Engineer: This site mixes exposed hydrophobic side chains with lysines and arginines, so a binder has to cover greasy surface while accommodating charge. The target is a Sel1 repeat family protein from Idiomarinaceae: MTETQQPKKMDVSRWQEALLTQLEQLEQQVEKWRAAPTKTVRGPNFWHKVAVHYYLQAAEKLKQQQMFEAAKYFRRAAMLGHPKAMSYLGQMFLQGEHLPHSPFHAYCWLTLAKLAGEQSAASALDKLTPQLTAHEINAASRLAADRFELIADASFQML

The starting design is a 75-residue minibinder: SILFKGLNEKQLSIMLPVIQKAQELARKISDSKEYLKEVDKLVSEYMKKYKDPDLSEAFDRLFLFITAVIAENEN

The two are predicted to dock like this:
């Protein structure tokens, strides 16, 4: 790639020169992104398979009592939209043995599990809701909405 | 960036060296499966060290971001 020649300060004013330099840098960054090329845009079926893969790894680690790895793999599956993984992760935050005890994070993941159709999450939420203040519920609901947007739009894959 | 949403300055200072180490690994390891294995090890080490649920989520978002970039750029 040929670097654009540095403009010499004869033809333009100082603010124009600074602006053109900034726009040139931005243009080069956009060109880099456009030239990112091959778009094997993976469809929802691919990411569903990845989610299932992490869920199965989590279940196996759970059977082996490897609780750190189980939580890690449940979290990855949950971030890819796996409803049972969301429910397991929420329950782990309630237990507080291998994840810090956090009704707040539990509420977040269980809300997502319920939205994804995991029926056991509704019962868990009913028991959990009285343990949180209205402010905490509002904050956890906003966090859950942010996560839902990432999962539903697959925007997680693009920064 | 979504990866860093909600992290405070201290948490961001912890994320930075992990990103830098993931870049160093990417320069040294050409096989994508082996690279992902080493990054998984890296993020797991940091998760165990800090035991912070918001950092652990950020580390797994970073790992999944890296996974997605690789998957979208392999034919």
């Amino acid at each position: 790639m040929t670097e654009t020649q540095q403009p010499k300060k004869m033809d333009v004013s100082r603010w124009q020169e600074a602006l053109l330099t900034q726009l040139e840098q931005l243009e080069q960054q956009v060109e880099k992104w456009r030239a990112a090329p091959t778009k094997t845009v993976r469809g929802p079926n691919f990411w569903h398979k990845v989610a299932v893969h992490y869920y199965l790894q989590a279940a196996e680690k759970l059977k082996q009592q490897q609780m750190f790895e189980a939580a890690k793999y449940f979290r990855r599956a949950a971030m890819l939209g796996h409803p049972k993984a969301m429910s397991y992760l929420g329950q782990m935050f309630l237990q507080g043995e291998h994840l810090p005890h956090s009704p707040f994070h539990a509420y977040c993941w269980l809300t997502l599990a319920k939205l994804a159709g995991e029926q056991s999450a509704a019962s868990a939420l009913d028991k959990l809701t009285p343990q949180l203040t209205a402010h905490e519920i509002n904050a956890a609901s906003r966090l859950a909405a942010d996560r839902f947007e990432l999962i539903a739009d697959a925007s997680f894959q693009m920064l | 960036s979504i990866l860093f949403k909600g992290l405070n300055e201290k948490q961001l200072s912890i994320m930075l060296p992990v990103i830098q180490k993931a870049q160093e690994l990417a320069r040294k390891i050409s096989d994508s499966k082996e690279y992902l294995k080493e990054v998984d090890k890296l993020v797991s080490e940091y998760m165990k060290k800090y035991k912070d649920p918001d950092l652990s989520e950020a580390f797994d978002r970073l790992f999944l971001f890296i996974t997605a970039v690789i998957a979208e750029n392999e034919n």

Analyst: Every structure and binding outcome here is a computed prediction, with nothing measured. Each mutant is compared with the parent sequence, meaning the best design so far.

Engineer: In binder helix 2, Lys48 rests against target Phe68. What does K48H do?

Analyst: Predicted binding is reduced. His48 holds no lasting contact, probably because it lacks lysine's long, flexible reach.

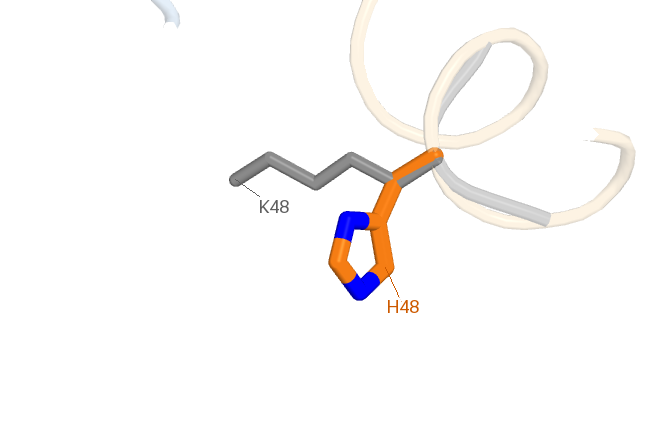
K48H is overlaid on the new pose, with the old side chain gray and the new orange; target residues, blue elsewhere, are too distant to appear. Throughout, dashed lines are the polar contacts of just the one model drawn; the discussion ignores those that don't recur across predictions.

Engineer: What about L12R/N73H? Neither Leu12 in helix 1 nor Asn73 in the tail steadily touches the target.

Analyst: Predicted binding is improved, and this becomes the parent sequence. Arg12 grazes target Val30, while His73 lies against target Trp15 and Ala18. That ring packing may help, but the mutations' effects are not separated.

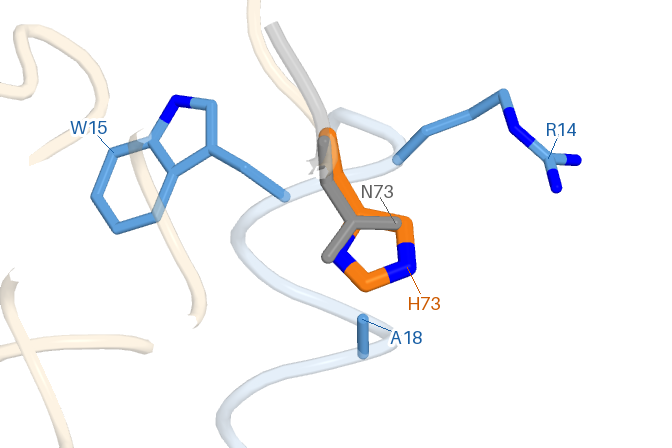
N73H is overlaid on the new pose beside target Arg14, Trp15 and Ala18.

Engineer: Leu16 in helix 1 contacts target Glu27 and Val30. How does L16F fare?

Analyst: It improves predicted binding and is carried forward. Phe16 has the same partners, and its larger surface may cover them more fully.

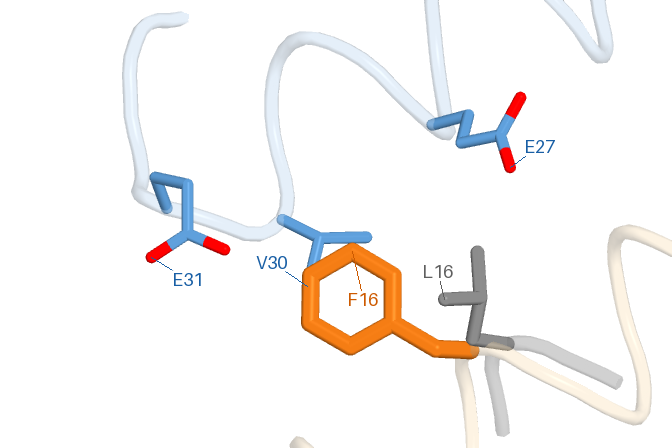
L16F appears with target Glu27, Val30 and Glu31.

Engineer: And A22F/V43Y? Ala22 in helix 1 brushes target Leu23, and Val43 in helix 2 just reaches target Arg76.

Analyst: Predicted binding is greatly reduced. Phe22 has no steady partner. Tyr43 meets target Lys72 and hydrogen-bonds to target Arg75, but binder Ser44 loses target Phe68. The added bulk may disturb the fit despite the new contacts.

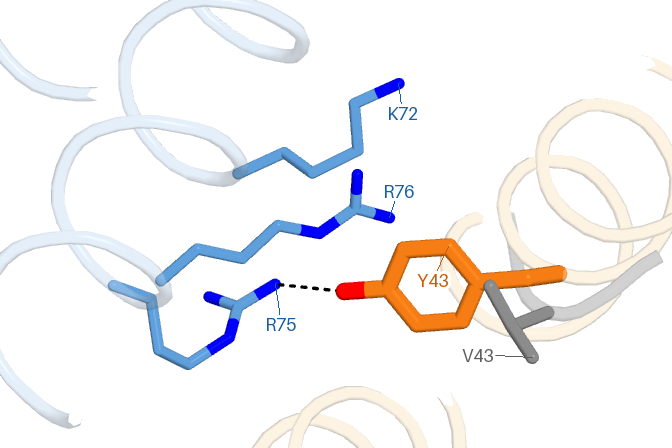
V43Y appears with target Lys72, Arg75 and Arg76.

Engineer: Ser44 in helix 2 touches target Phe68 and hydrogen-bonds to target Lys72. What happens with S44G?

Analyst: The mutation reduces predicted binding. Gly44 loses the hydrogen bond and only skims the ring, and its flexibility may also loosen the helix.

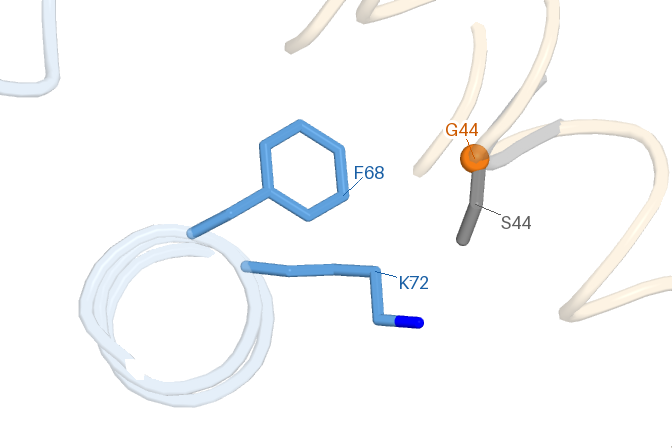
S44G is shown with target Phe68 and Lys72.

Engineer: F16L/H73N restores two original residues. Phe16 contacts target Glu27 and Val30, and His73 contacts target Trp15 and Ala18. What follows?

Analyst: Predicted binding is reduced, so Phe16 and His73 stay. Neither restored residue keeps a stable contact. This fits the earlier gain from Phe16, though His73's own contribution remains uncertain.

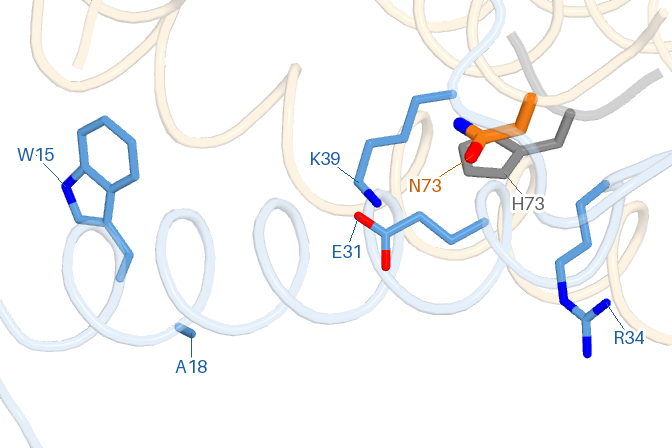
H73N appears with target Trp15, Ala18, Glu31, Arg34 and Lys39.

Engineer: In the tail, Ala71 touches target Phe46 and makes a backbone hydrogen bond to target Arg42. What about A71Y?

Analyst: Predicted binding is essentially unchanged, and the parent sequence stands. Tyr71 keeps both interactions and adds target Trp47. The contacts do not explain why this brings no benefit.

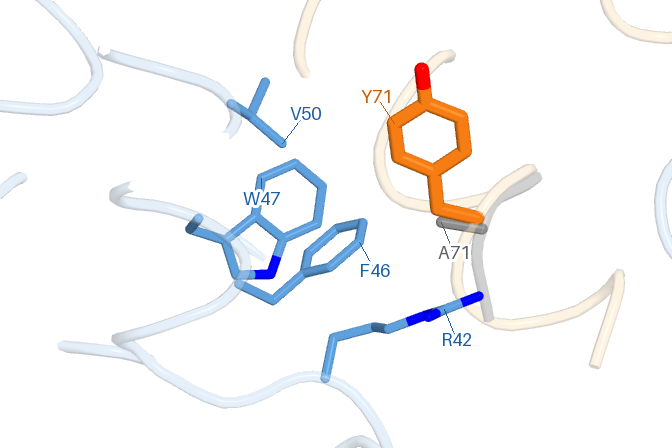
A71Y appears with target Arg42, Phe46, Trp47 and Val50.

Engineer: Glu57 in helix 3 lies against target Met79 and forms a salt bridge with target Arg147, while Glu72 in the tail touches target Val41. What does E57Q/E72D do?

Analyst: It sharply reduces predicted binding, and the binder cannot be placed reliably. Neutral glutamine cannot form that salt bridge, a plausible cause, but the shorter Asp72 may contribute.

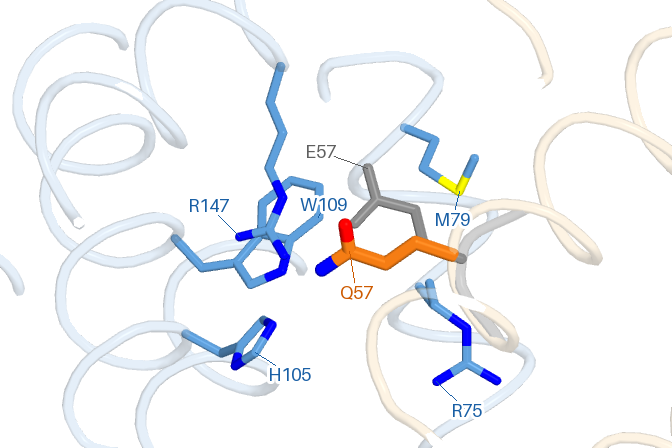
E57Q is overlaid on the earlier pose near target Arg75, Met79, His105, Trp109 and Arg147.

Engineer: What about A22F alone, where alanine grazes target Leu23?

Analyst: Predicted binding is reduced. Phe22 still only grazes that leucine, and binder Ser44 again loses target Phe68, suggesting an altered fit. The loss is smaller than with A22F/V43Y, so Tyr43 probably adds harm in that pair.

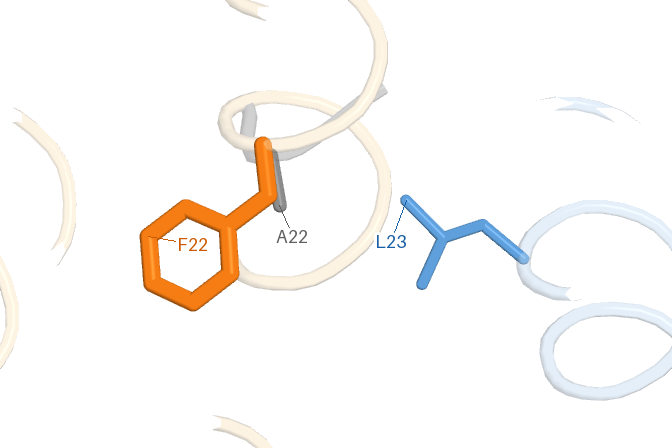
A22F is shown beside target Leu23.

Engineer: Gln23 in helix 1 contacts target Leu20 and Leu23, and Glu72 contacts target Val41. How does Q23I/E72Q compare?

Analyst: This mutant has reduced predicted binding. Ile23 meets target Leu23 and Glu24, while Gln72 hydrogen-bonds to the target's Thr40 backbone and Gln157. These contacts offer no clear explanation, and either mutation could be responsible.

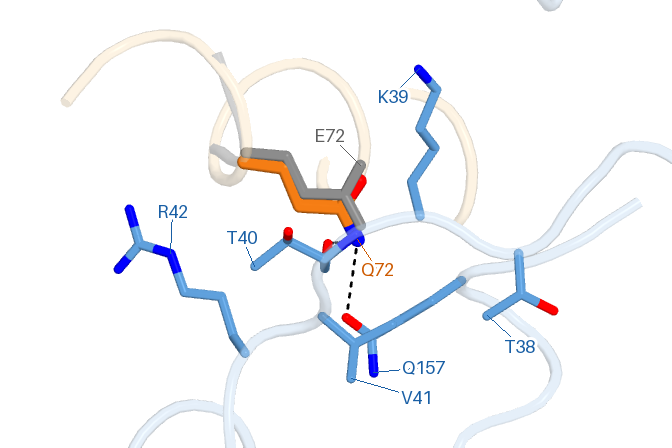
E72Q appears with target residues including Thr40, Val41 and Gln157.

Engineer: Asp60 in helix 3 forms salt bridges with target Arg75 and Arg76 and touches target Met79. Ile70 in the tail rests on target Trp15. What about D60K/I70L?

Analyst: Predicted binding is greatly reduced, with no dependable arrangement of the complex. Lys60 would put positive charge beside two arginines, so repulsion is likely, although Leu70's effect is not isolated.

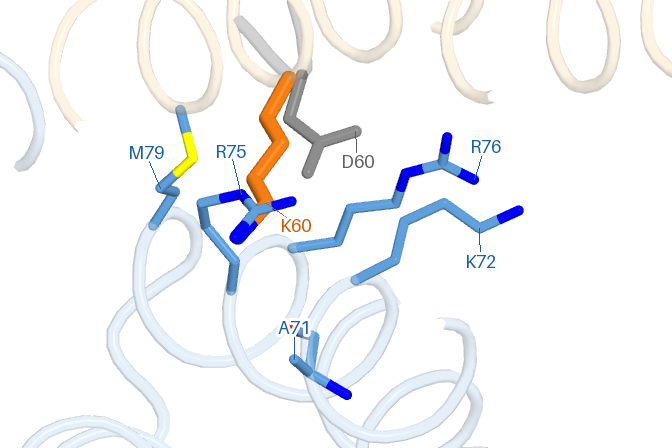
D60K is overlaid on the earlier pose near target residues including Arg75, Arg76 and Met79.

Engineer: Glu74 in the tail also touches target Trp15. And E74Q?

Analyst: It leaves predicted binding about unchanged and is not kept. Gln74 has no persistent contact, suggesting that this interaction contributes little.

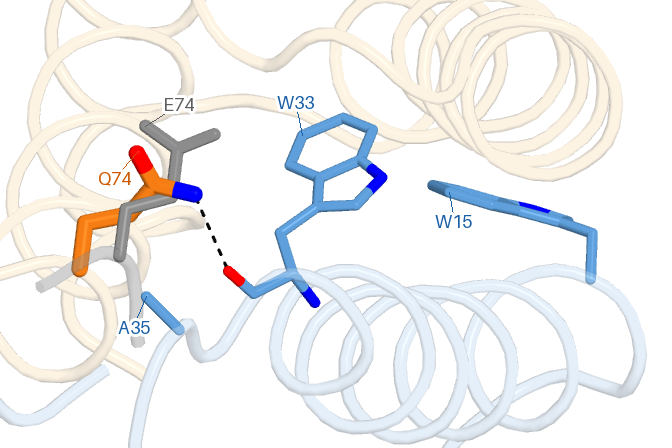
E74Q appears with target Trp15, Trp33 and Ala35.

Engineer: Met47 in helix 2 sits against target Phe68 and Lys72. What does M47F do?

Analyst: Predicted binding is strongly reduced. Phe47 meets target Phe68, Arg75 and Leu99, but binder Ser44 loses target Phe68 and binder Leu64 loses target Arg76. A rigid ring may disrupt packing that flexible methionine allows.

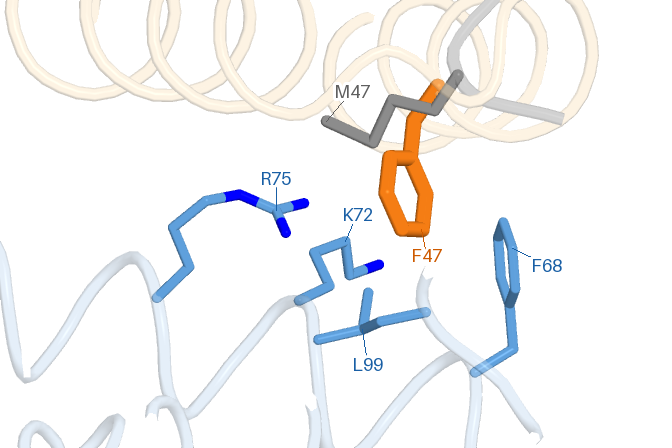
M47F appears with target Phe68, Lys72, Arg75 and Leu99.

Engineer: Binder Arg12 only brushes target Val30. What about R12K?

Analyst: Predicted binding is effectively unchanged, so the parent sequence stays. Lys12 finds no steady partner, consistent with swapping one loosely engaged positive side chain for another.

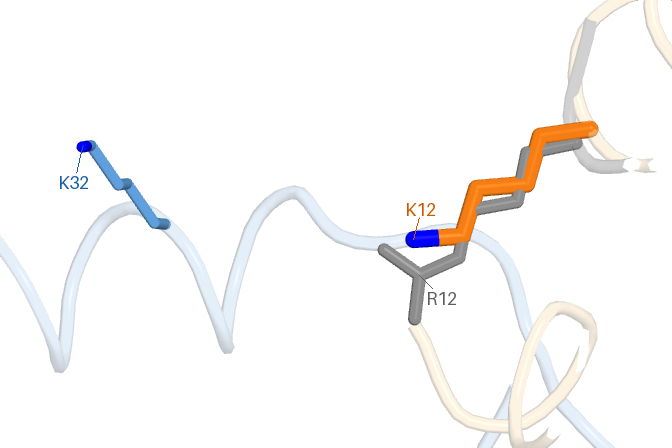
R12K is shown with target Lys32.

Engineer: Asp31, in a binder loop, skims target Trp15, and Ala68 in helix 3 contacts target Trp47. How does D31E/A68K fare?

Analyst: Predicted binding is roughly unchanged, and neither mutation is kept. Glu31 remains marginal, while Lys68 retains target Trp47 and adds target Met158. There seems to be room for longer side chains, without net reward.

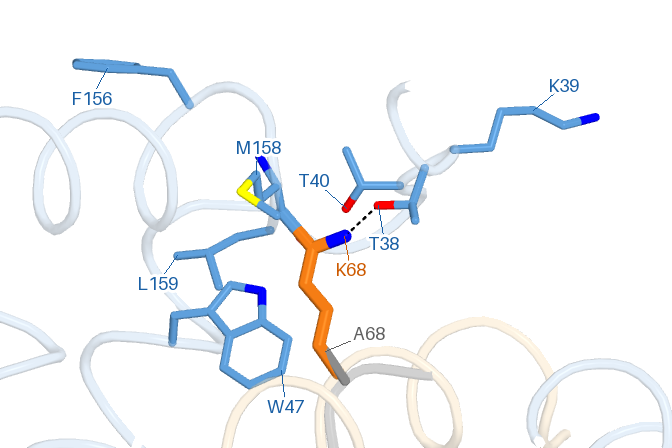
A68K appears with target residues including Trp47, Phe156 and Met158.

Engineer: And R12L/A71P? Arg12 grazes target Val30, while Ala71 touches target Phe46 and makes a backbone hydrogen bond to target Arg42.

Analyst: Predicted binding is improved, and both mutations are kept. The binder shifts, with Leu12 settling against target Val12, Trp15, Gln16 and Leu19. Pro71 rests on target Arg42 and Phe46 without the hydrogen bond. Binder Leu3, Phe4 and Glu9 gain target Phe156, Leu23 and Asp11, respectively. Proline may stiffen the tail while leucine covers a hydrophobic patch. Leu12 has no steady contact in the starting design, however, and neither mutation can take sole credit.

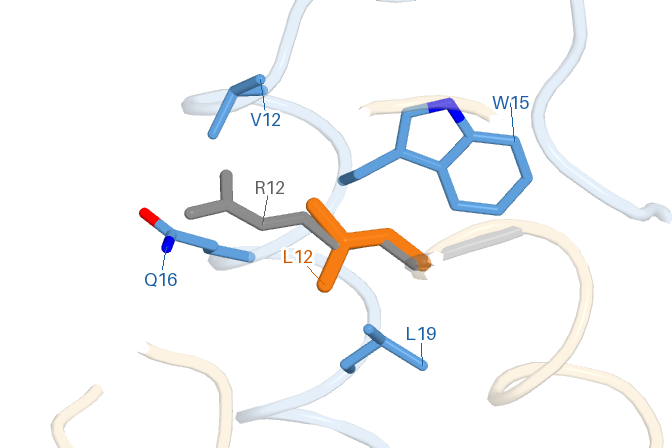
R12L is overlaid on the new pose beside target Val12, Trp15, Gln16 and Leu19.

Engineer: Which design is best overall?

Analyst: That mutant, which differs from the start by L16F/A71P/N73H and has greatly improved predicted binding over it: SILFKGLNEKQLSIMFPVIQKAQELARKISDSKEYLKEVDKLVSEYMKKYKDPDLSEAFDRLFLFITAVIPEHEN

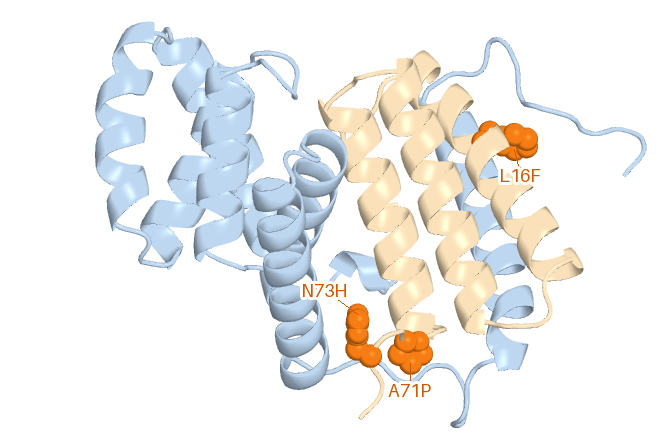
The final complex shows the target in pale blue and the binder in pale orange, with side chains that differ from the start as orange spheres.

Engineer: So what does this target want from a binder?

Analyst: The predictions favor acidic side chains facing its positive charges: binder Asp40 with target Lys72 and Arg76, Asp60 with target Arg75 and Arg76, and Glu57 with target Arg147. Around target Phe68, they favor the binder's small, hydrogen-bonding Ser44 and flexible Met47 and Lys48.

In the final pose, the binder's hydrophobic Leu12 and Phe16 cover target Trp15 and Leu19. In the tail, compact Pro71 meets target Phe46, and the ring of His73 now lies against target His53.

The predictions argue against aromatic replacements at binder positions 22, 47, 48 and probably 43, and against glycine at 44. Neutralizing Glu57 or reversing the charge of Asp60 also looks unfavorable, though that evidence comes from paired mutations.